Mutating a nanobody against a Verrucomicrobiota ATP-binding protein

The target was an ATP-binding protein from Verrucomicrobiota.

Target sequence, possibly a single domain: MKRTKKKIEFSSHTGNLALMRNYVRAFLERFPFSERQRTLMVLGVDEACTNIIRYAYRLRDDQLISLSLEGGNDCVCLRLRDYGQQAGPNSMKSRPADLIKPGGLGLHLIRNAFDQVDYVLRSRGTELVLTKNLE

Starting nanobody, numbered sequentially along the chain: QVQLQESGGGLVQAGGSLRLSCAASGRTRGLFAMGWFRQAPGTEREFVAAIRRIGGKTYYADSVKGRFTISIDKAKNTVYLQMNSLKPEDTAVYYCAAVNIFVSVDPYDYWGQGTQVTVSS

The predicted pose of the binder on its target:
């Protein structure tokens, strides 16, 4: 079998989110997901990027975001990387108020879209690992 | 949404130098990278140099390494190409380009109209 792997890089400017969503949707169309599943995954990644811009980067629009998209036989794995302020340990164990937005679903949207959601603290910033099983 | 305006082209003797400038205007806050391409008559457009707006990482074609230097003034949204030790083979129209989403093989999205550089022997 042959793995598909792609990477995109962009600035933390909200104007890039629509372009990012288009790229993610195009990548996901290579896999046998339903339209509903694809929509939820795109919205989940969009919410994750918005959280990076608002909380890790404090609305700075000149910071690096990278997104790796990888698919194989069993799953799709999306890795979203930032170099901003890390959430504290309690924020990852509980629902921190600063990750919940008015009218938005926050972590609920991300966790509804993916089968696994892992926040990996790095020496600088955070890597969010999103896994969706193909079956 | 982004307009790119090149300047600084012209005629120069071999061994000489020129500095190209490219000013970006419009919705520039989302730009990730800016760079230079060139096209001589009867050839395909080729990559010359690029710079990321974040972190300043630079990229050069092998044919220009050591002779050309790209830099950026982020306050002016302007990228520069310092071209030293020019050769007749560097004669081309030089195009500025910019992109929001950087992918390892994607083409750039925004392009200037080009500026002519002519290197006489």

All structures and binding effects described here were model predictions, and experiments might show something different.

The first variant changed asparagine 100 to glutamine in the binder's CDR3, and predicted binding fell far below that of the starting design, which served as the reference. Asn100 hydrogen-bonded to target Asn16 and lay against target Leu19, both in a helix. Gln100 did the same, so the contacts did not explain the loss. Glutamine carries the same amide one methylene further from the backbone, but this chemically modest mutation proved costly and was dropped.

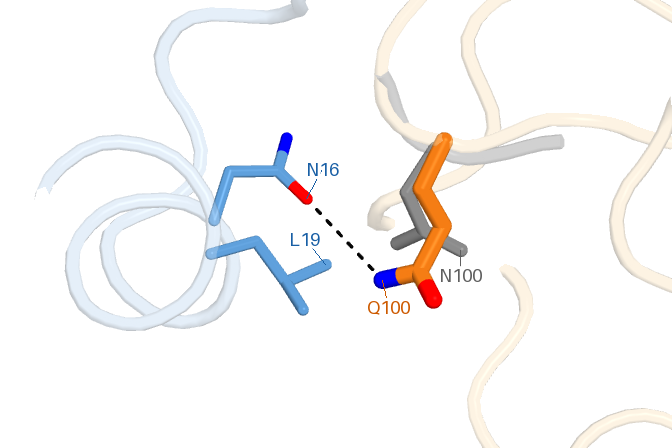
Asparagine 100 to glutamine, with the old side chain in gray, the new one in orange, and target Asn16 and Leu19 in blue. Only one of the repeated predictions is pictured each time, with dashes for its possible hydrogen bonds; the text goes by what most predictions agree on, which may be fewer bonds.

The isoleucine 101 to phenylalanine variant showed greatly reduced predicted binding. In the reference, this CDR3 residue nestled against target Ile8, Phe10 and Leu19, a hydrophobic patch spanning a strand and a helix. With Phe101, the binder could not be placed on the target with confidence. Both side chains are nonpolar, so the likely problem was shape: a broad, rigid ring may not fit where the branched isoleucine did.

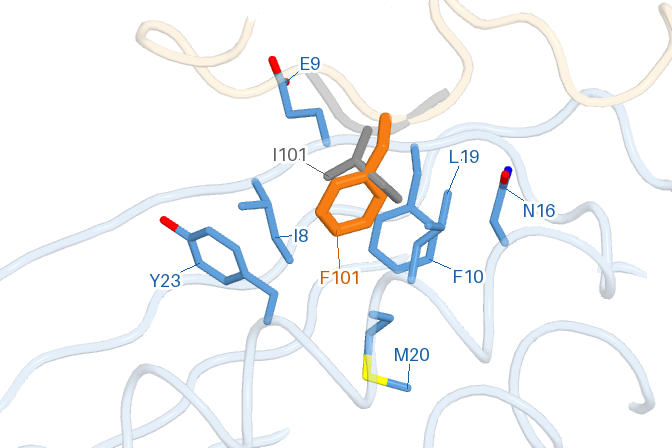
Isoleucine 101 to phenylalanine, among target residues including Ile8, Phe10, Leu19 and Tyr23.

Next to the reference, the glycine 30 to proline variant was predicted to bind about equally well. Gly30, in CDR1, made a backbone hydrogen bond to target Asn16. Pro30 kept it, added another to target Ser11 and touched target His13, while binder Ile101 picked up target Tyr23. The added contacts brought no clear benefit, perhaps because the constraint of the proline ring offset them. Glycine was retained.

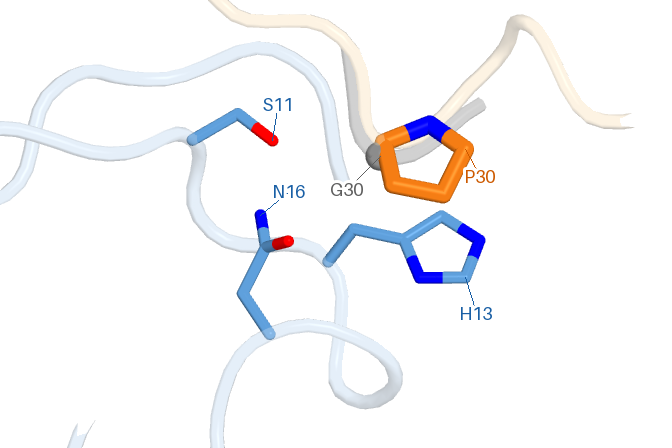
Glycine 30 to proline, with target Ser11, His13 and Asn16.

With arginine 29 changed to asparagine, computed affinity sank far below the reference. Arg29, in CDR1, engaged loop residues of the target, resting against His13 and forming a salt bridge with Asp61. Asn29 kept only the histidine contact. A short, neutral amide cannot replace a long, positively charged side chain in an ion pair, so the missing bridge was the likely cause.

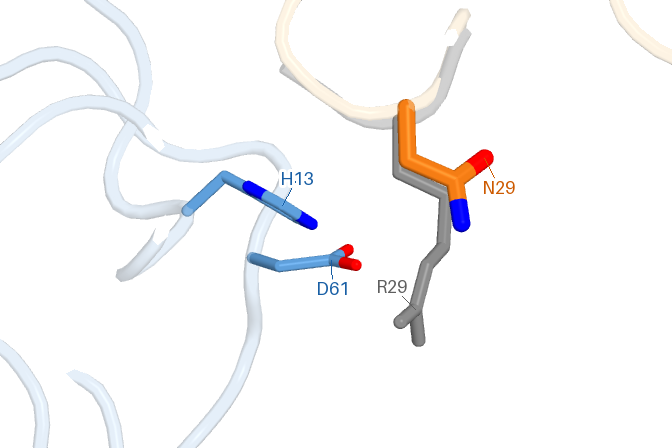
Arginine 29 to asparagine, with target His13 and Asp61.

When phenylalanine 102 to tryptophan was modeled, the complex was stabilized. Phe102, in CDR3, was joined to Glu9 of the target strand by a hydrogen bond between their backbones. Trp102 preserved this bond and also packed against Glu9. The larger indole ring plausibly covered surface that the phenyl ring could not reach. This variant became the reference.

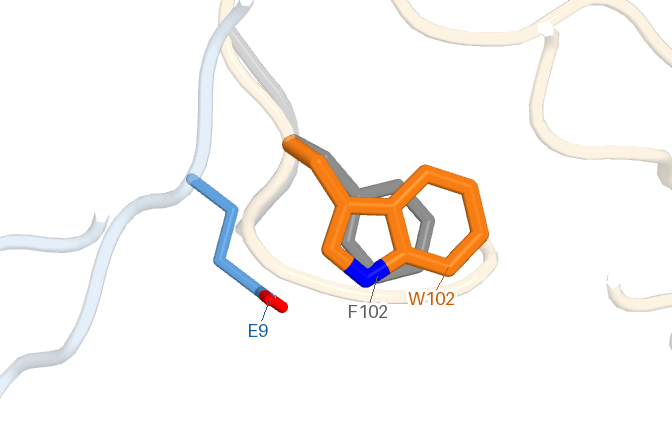
Phenylalanine 102 to tryptophan, beside target Glu9.

Asparagine 100 to glutamine, repeated with Trp102 in place, was predicted to impair binding severely. Once again the hydrogen bond to target Asn16 and the contact with target Leu19 survived, and binder Val103 even regained a contact with target Ile8 that it had made in the starting design. The contacts still offered no explanation, but the penalty had now appeared in two backgrounds.

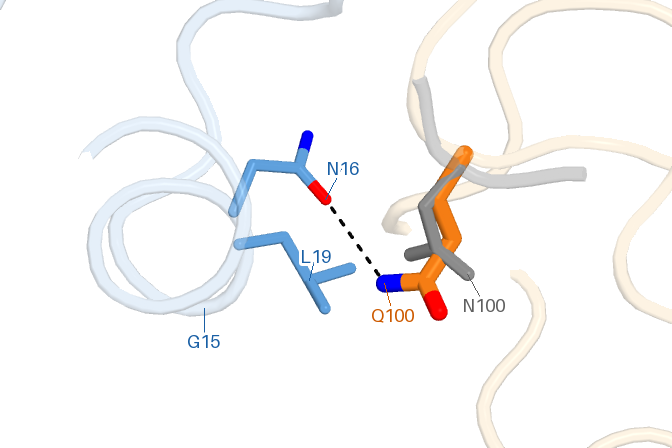
Asparagine 100 to glutamine, with target Gly15, Asn16 and Leu19.

On mutation of arginine 29 to tyrosine, predicted binding went down sharply. In this reference, the only steady contact of Arg29 was its salt bridge to target Asp61. Tyr29 gave that up and leaned on target His13 instead. An aromatic ring can pack well against histidine, but here that seemed a poor exchange for the charge pair.

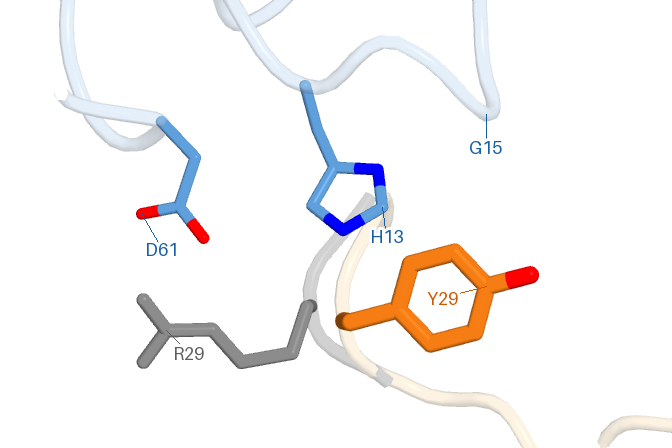
Arginine 29 to tyrosine, with target His13, Gly15 and Asp61.

The isoleucine 101 to valine variant showed reduced binding in the model. Ile101 contacted target Ile8, Phe10, Leu19 and Tyr23, and Val101 reached all of these except Phe10. Valine keeps the branched, nonpolar character of isoleucine but is one carbon smaller. It probably left the patch underfilled, which would account for a clear loss without a change in how the binder sat.

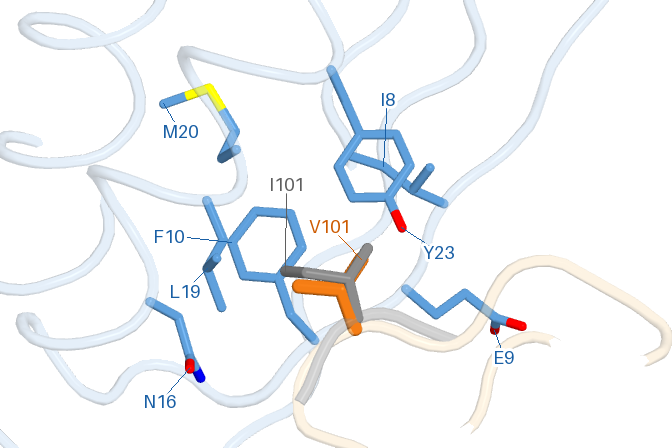
Isoleucine 101 to valine, among target residues including Ile8, Phe10, Leu19 and Tyr23.

Compared with the reference, the isoleucine 101 to aspartate variant was expected to bind far worse. Where isoleucine had fitted against target Ile8, Phe10, Leu19 and Tyr23, aspartate yielded no reliable bound arrangement. Its contacts therefore could not be read, but chemistry suggested a reason. Burying a carboxylate strips away its water, and these uncharged, largely nonpolar neighbors would offer little in return.

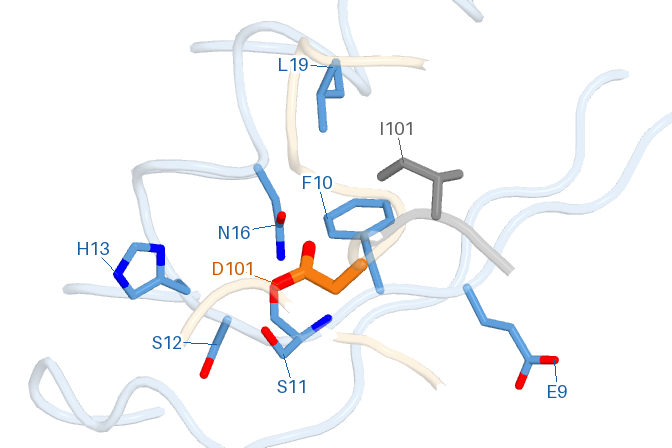
Isoleucine 101 to aspartate, laid onto the earlier design's pose, with target residues including Phe10, Asn16 and Leu19.

For the tryptophan 102 to methionine variant, predicted affinity dropped far below the reference. Met102 kept the backbone hydrogen bond with target Glu9 but no longer packed against that residue. New contacts nearby, from binder Ile101 to target Met20 and from binder Val103 to target Ile8, did not make up the difference. Since phenylalanine, tryptophan and methionine all made the backbone bond, the side chain presumably set them apart, with a broad ring serving better than a flexible chain.

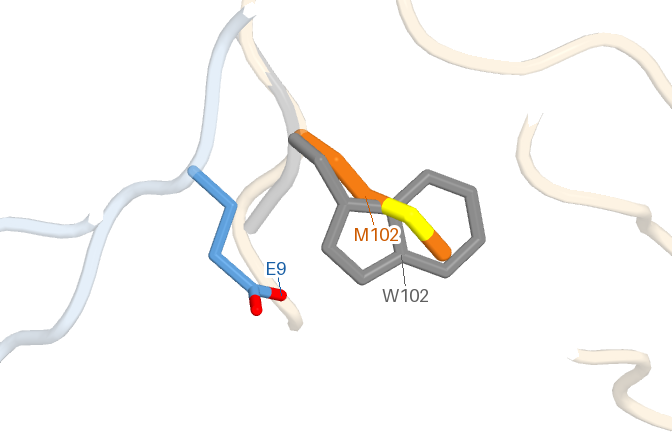
Tryptophan 102 to methionine, beside target Glu9.

When isoleucine 101 to serine was modeled, the complex was strongly destabilized. The packing of Ile101 against target Ile8, Phe10, Leu19 and Tyr23 gave way to an uncertain placement of the binder. Serine is small and polar, and probably could neither fill this patch nor match its chemistry. Because it is also neutral, the result indicated that a charge was not needed to disrupt the site.

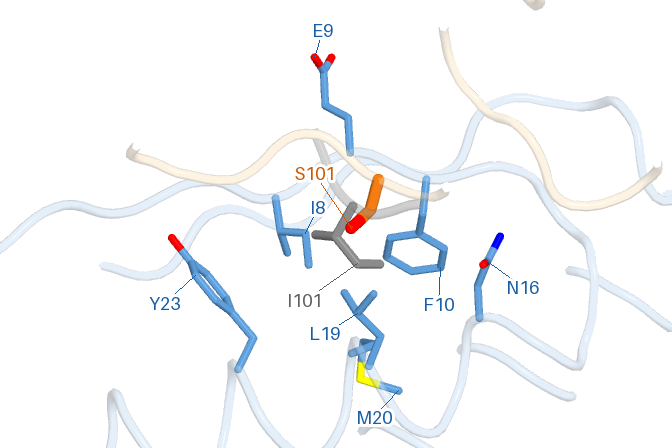
Isoleucine 101 to serine, among target residues including Ile8, Phe10, Leu19 and Tyr23.

Glycine 30 to arginine was predicted to impair binding. Arg30 retained the backbone hydrogen bond to target Asn16 and added contacts with target His13 and Gly15. However, binder Asn100 lost its own hydrogen bond to Asn16. The bulky side chain may have disturbed the spot where CDR1 and CDR3 met the same target residue, at a cost greater than its new contacts repaid.

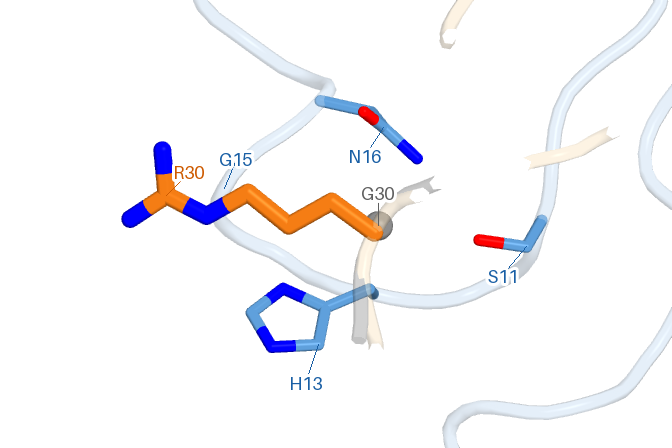
Glycine 30 to arginine, with target Ser11, His13, Gly15 and Asn16.

With proline 107 mutated to glutamate, predicted binding went up. Neither residue made a persistent contact with the target from this CDR3 position, so the contacts did not explain the gain. Replacing proline frees the backbone and glutamate adds a negative charge, and either might have acted indirectly. The variant became the reference, carrying both Trp102 and Glu107.

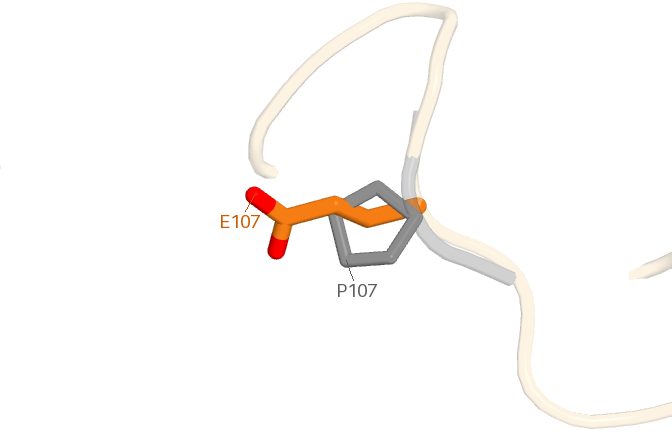
Proline 107 to glutamate, with no target residue near enough to be drawn.

The valine 103 to phenylalanine variant showed weaker predicted binding. Val103, in CDR3, sat against Tyr23 on the target helix. Phe103 kept that contact and extended to target Lys6, but binder Arg29 lost its contact with target His13. Accommodating the larger ring may have shifted the binder enough to loosen its fit elsewhere.

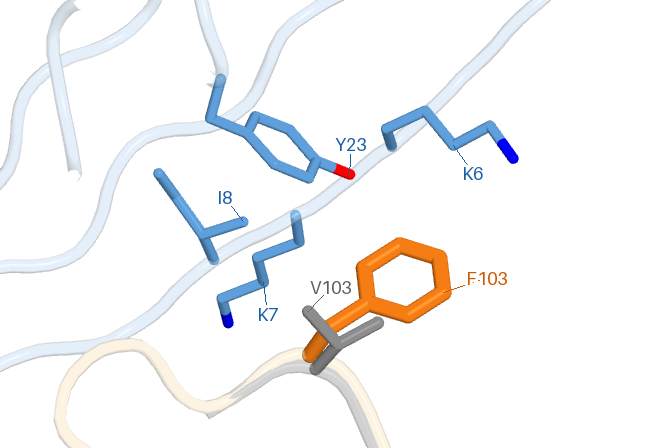
Valine 103 to phenylalanine, with target Lys6, Lys7, Ile8 and Tyr23.

Set beside the reference, the arginine 53 to leucine variant bound about equally well in the model. This CDR2 position made no lasting target contact with either side chain, although both of its neighbors did. Binder Arg52 formed a salt bridge with target Glu9, and binder Ile54 lay against target Ser11, Asp62, Gln63 and Leu64. Residue 53 probably pointed away from the interface, where losing a charge mattered little. The mutation was not kept.

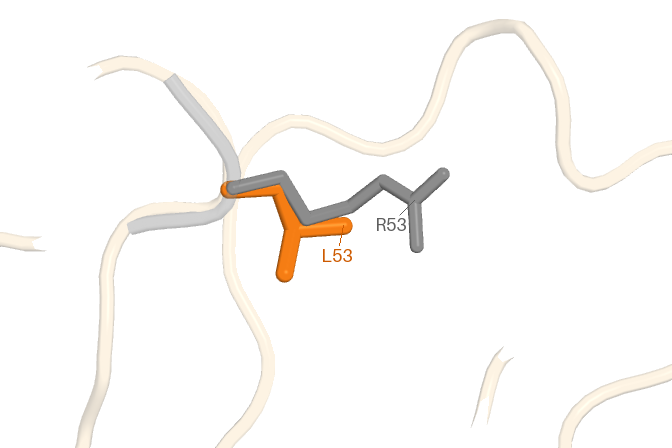
Arginine 53 to leucine, with no target residue close enough to be shown.

The predicted affinity of the asparagine 100 to arginine variant stayed roughly level with the reference. Arg100 still touched target Leu19 but made no hydrogen bond to target Asn16, and binder Arg29 lost its contact with target His13. Glutamine had kept that hydrogen bond and fared far worse, so neither the bond nor side-chain length alone could explain the results at this position. Asn100 stayed in the reference.

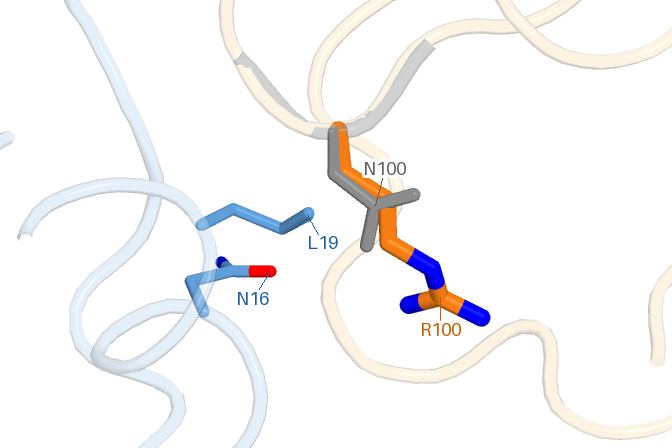
Asparagine 100 to arginine, with target Asn16 and Leu19.

When arginine 29 to tyrosine was modeled again, now alongside Glu107, the complex was destabilized. Tyr29 matched the arginine's contact with target His13 but lacked the salt bridge to target Asp61. The loss was less severe than before, yet it supported the same inference, that the charge pair was the main contribution of Arg29.

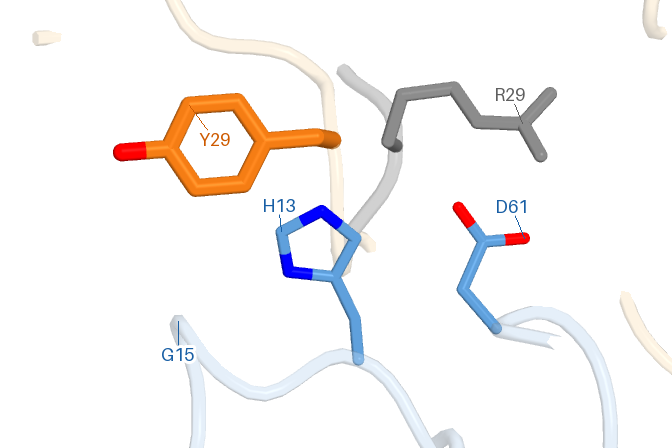
Arginine 29 to tyrosine, shown with target His13, Gly15 and Asp61.

The best design overall combined phenylalanine 102 to tryptophan with proline 107 to glutamate. It was predicted to bind far better than the starting nanobody, and its interface was modeled with confidence.

Final sequence: QVQLQESGGGLVQAGGSLRLSCAASGRTRGLFAMGWFRQAPGTEREFVAAIRRIGGKTYYADSVKGRFTISIDKAKNTVYLQMNSLKPEDTAVYYCAAVNIWVSVDEYDYWGQGTQVTVSS

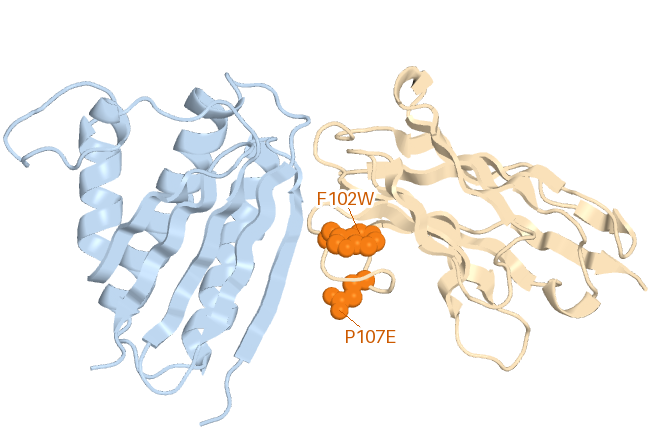
The whole final complex, with the target in pale blue, the binder in pale orange, and the changed side chains, Trp102 and Glu107, as orange spheres.

Taken together, the predictions favored a binder whose CDR3 fitted closely against the target's strand and helix. Binder position 101 was best served by isoleucine, set against target Ile8, Phe10 and Leu19. Position 102 favored a large aromatic side chain, with tryptophan adding packing to the backbone bond with target Glu9. At position 103, a compact valine against target Tyr23 did better than phenylalanine. Position 100 accepted asparagine or arginine, and glutamate was preferred to proline at 107 without any steady target contact.

Outside CDR3, the predictions favored arginine at binder position 29 to pair with target Asp61, and glycine or proline at 30 beside target Asn16. Binder Phe32, which rested on target Glu9, Phe10 and Leu64, completed the interface with Arg52 and Ile54, although these residues were never varied. The changes to avoid, by the same predictions, were removing the positive charge at 29, placing arginine at 30 or glutamine at 100, making 101 smaller, bulkier or polar, giving up the ring at 102, and adding one at 103.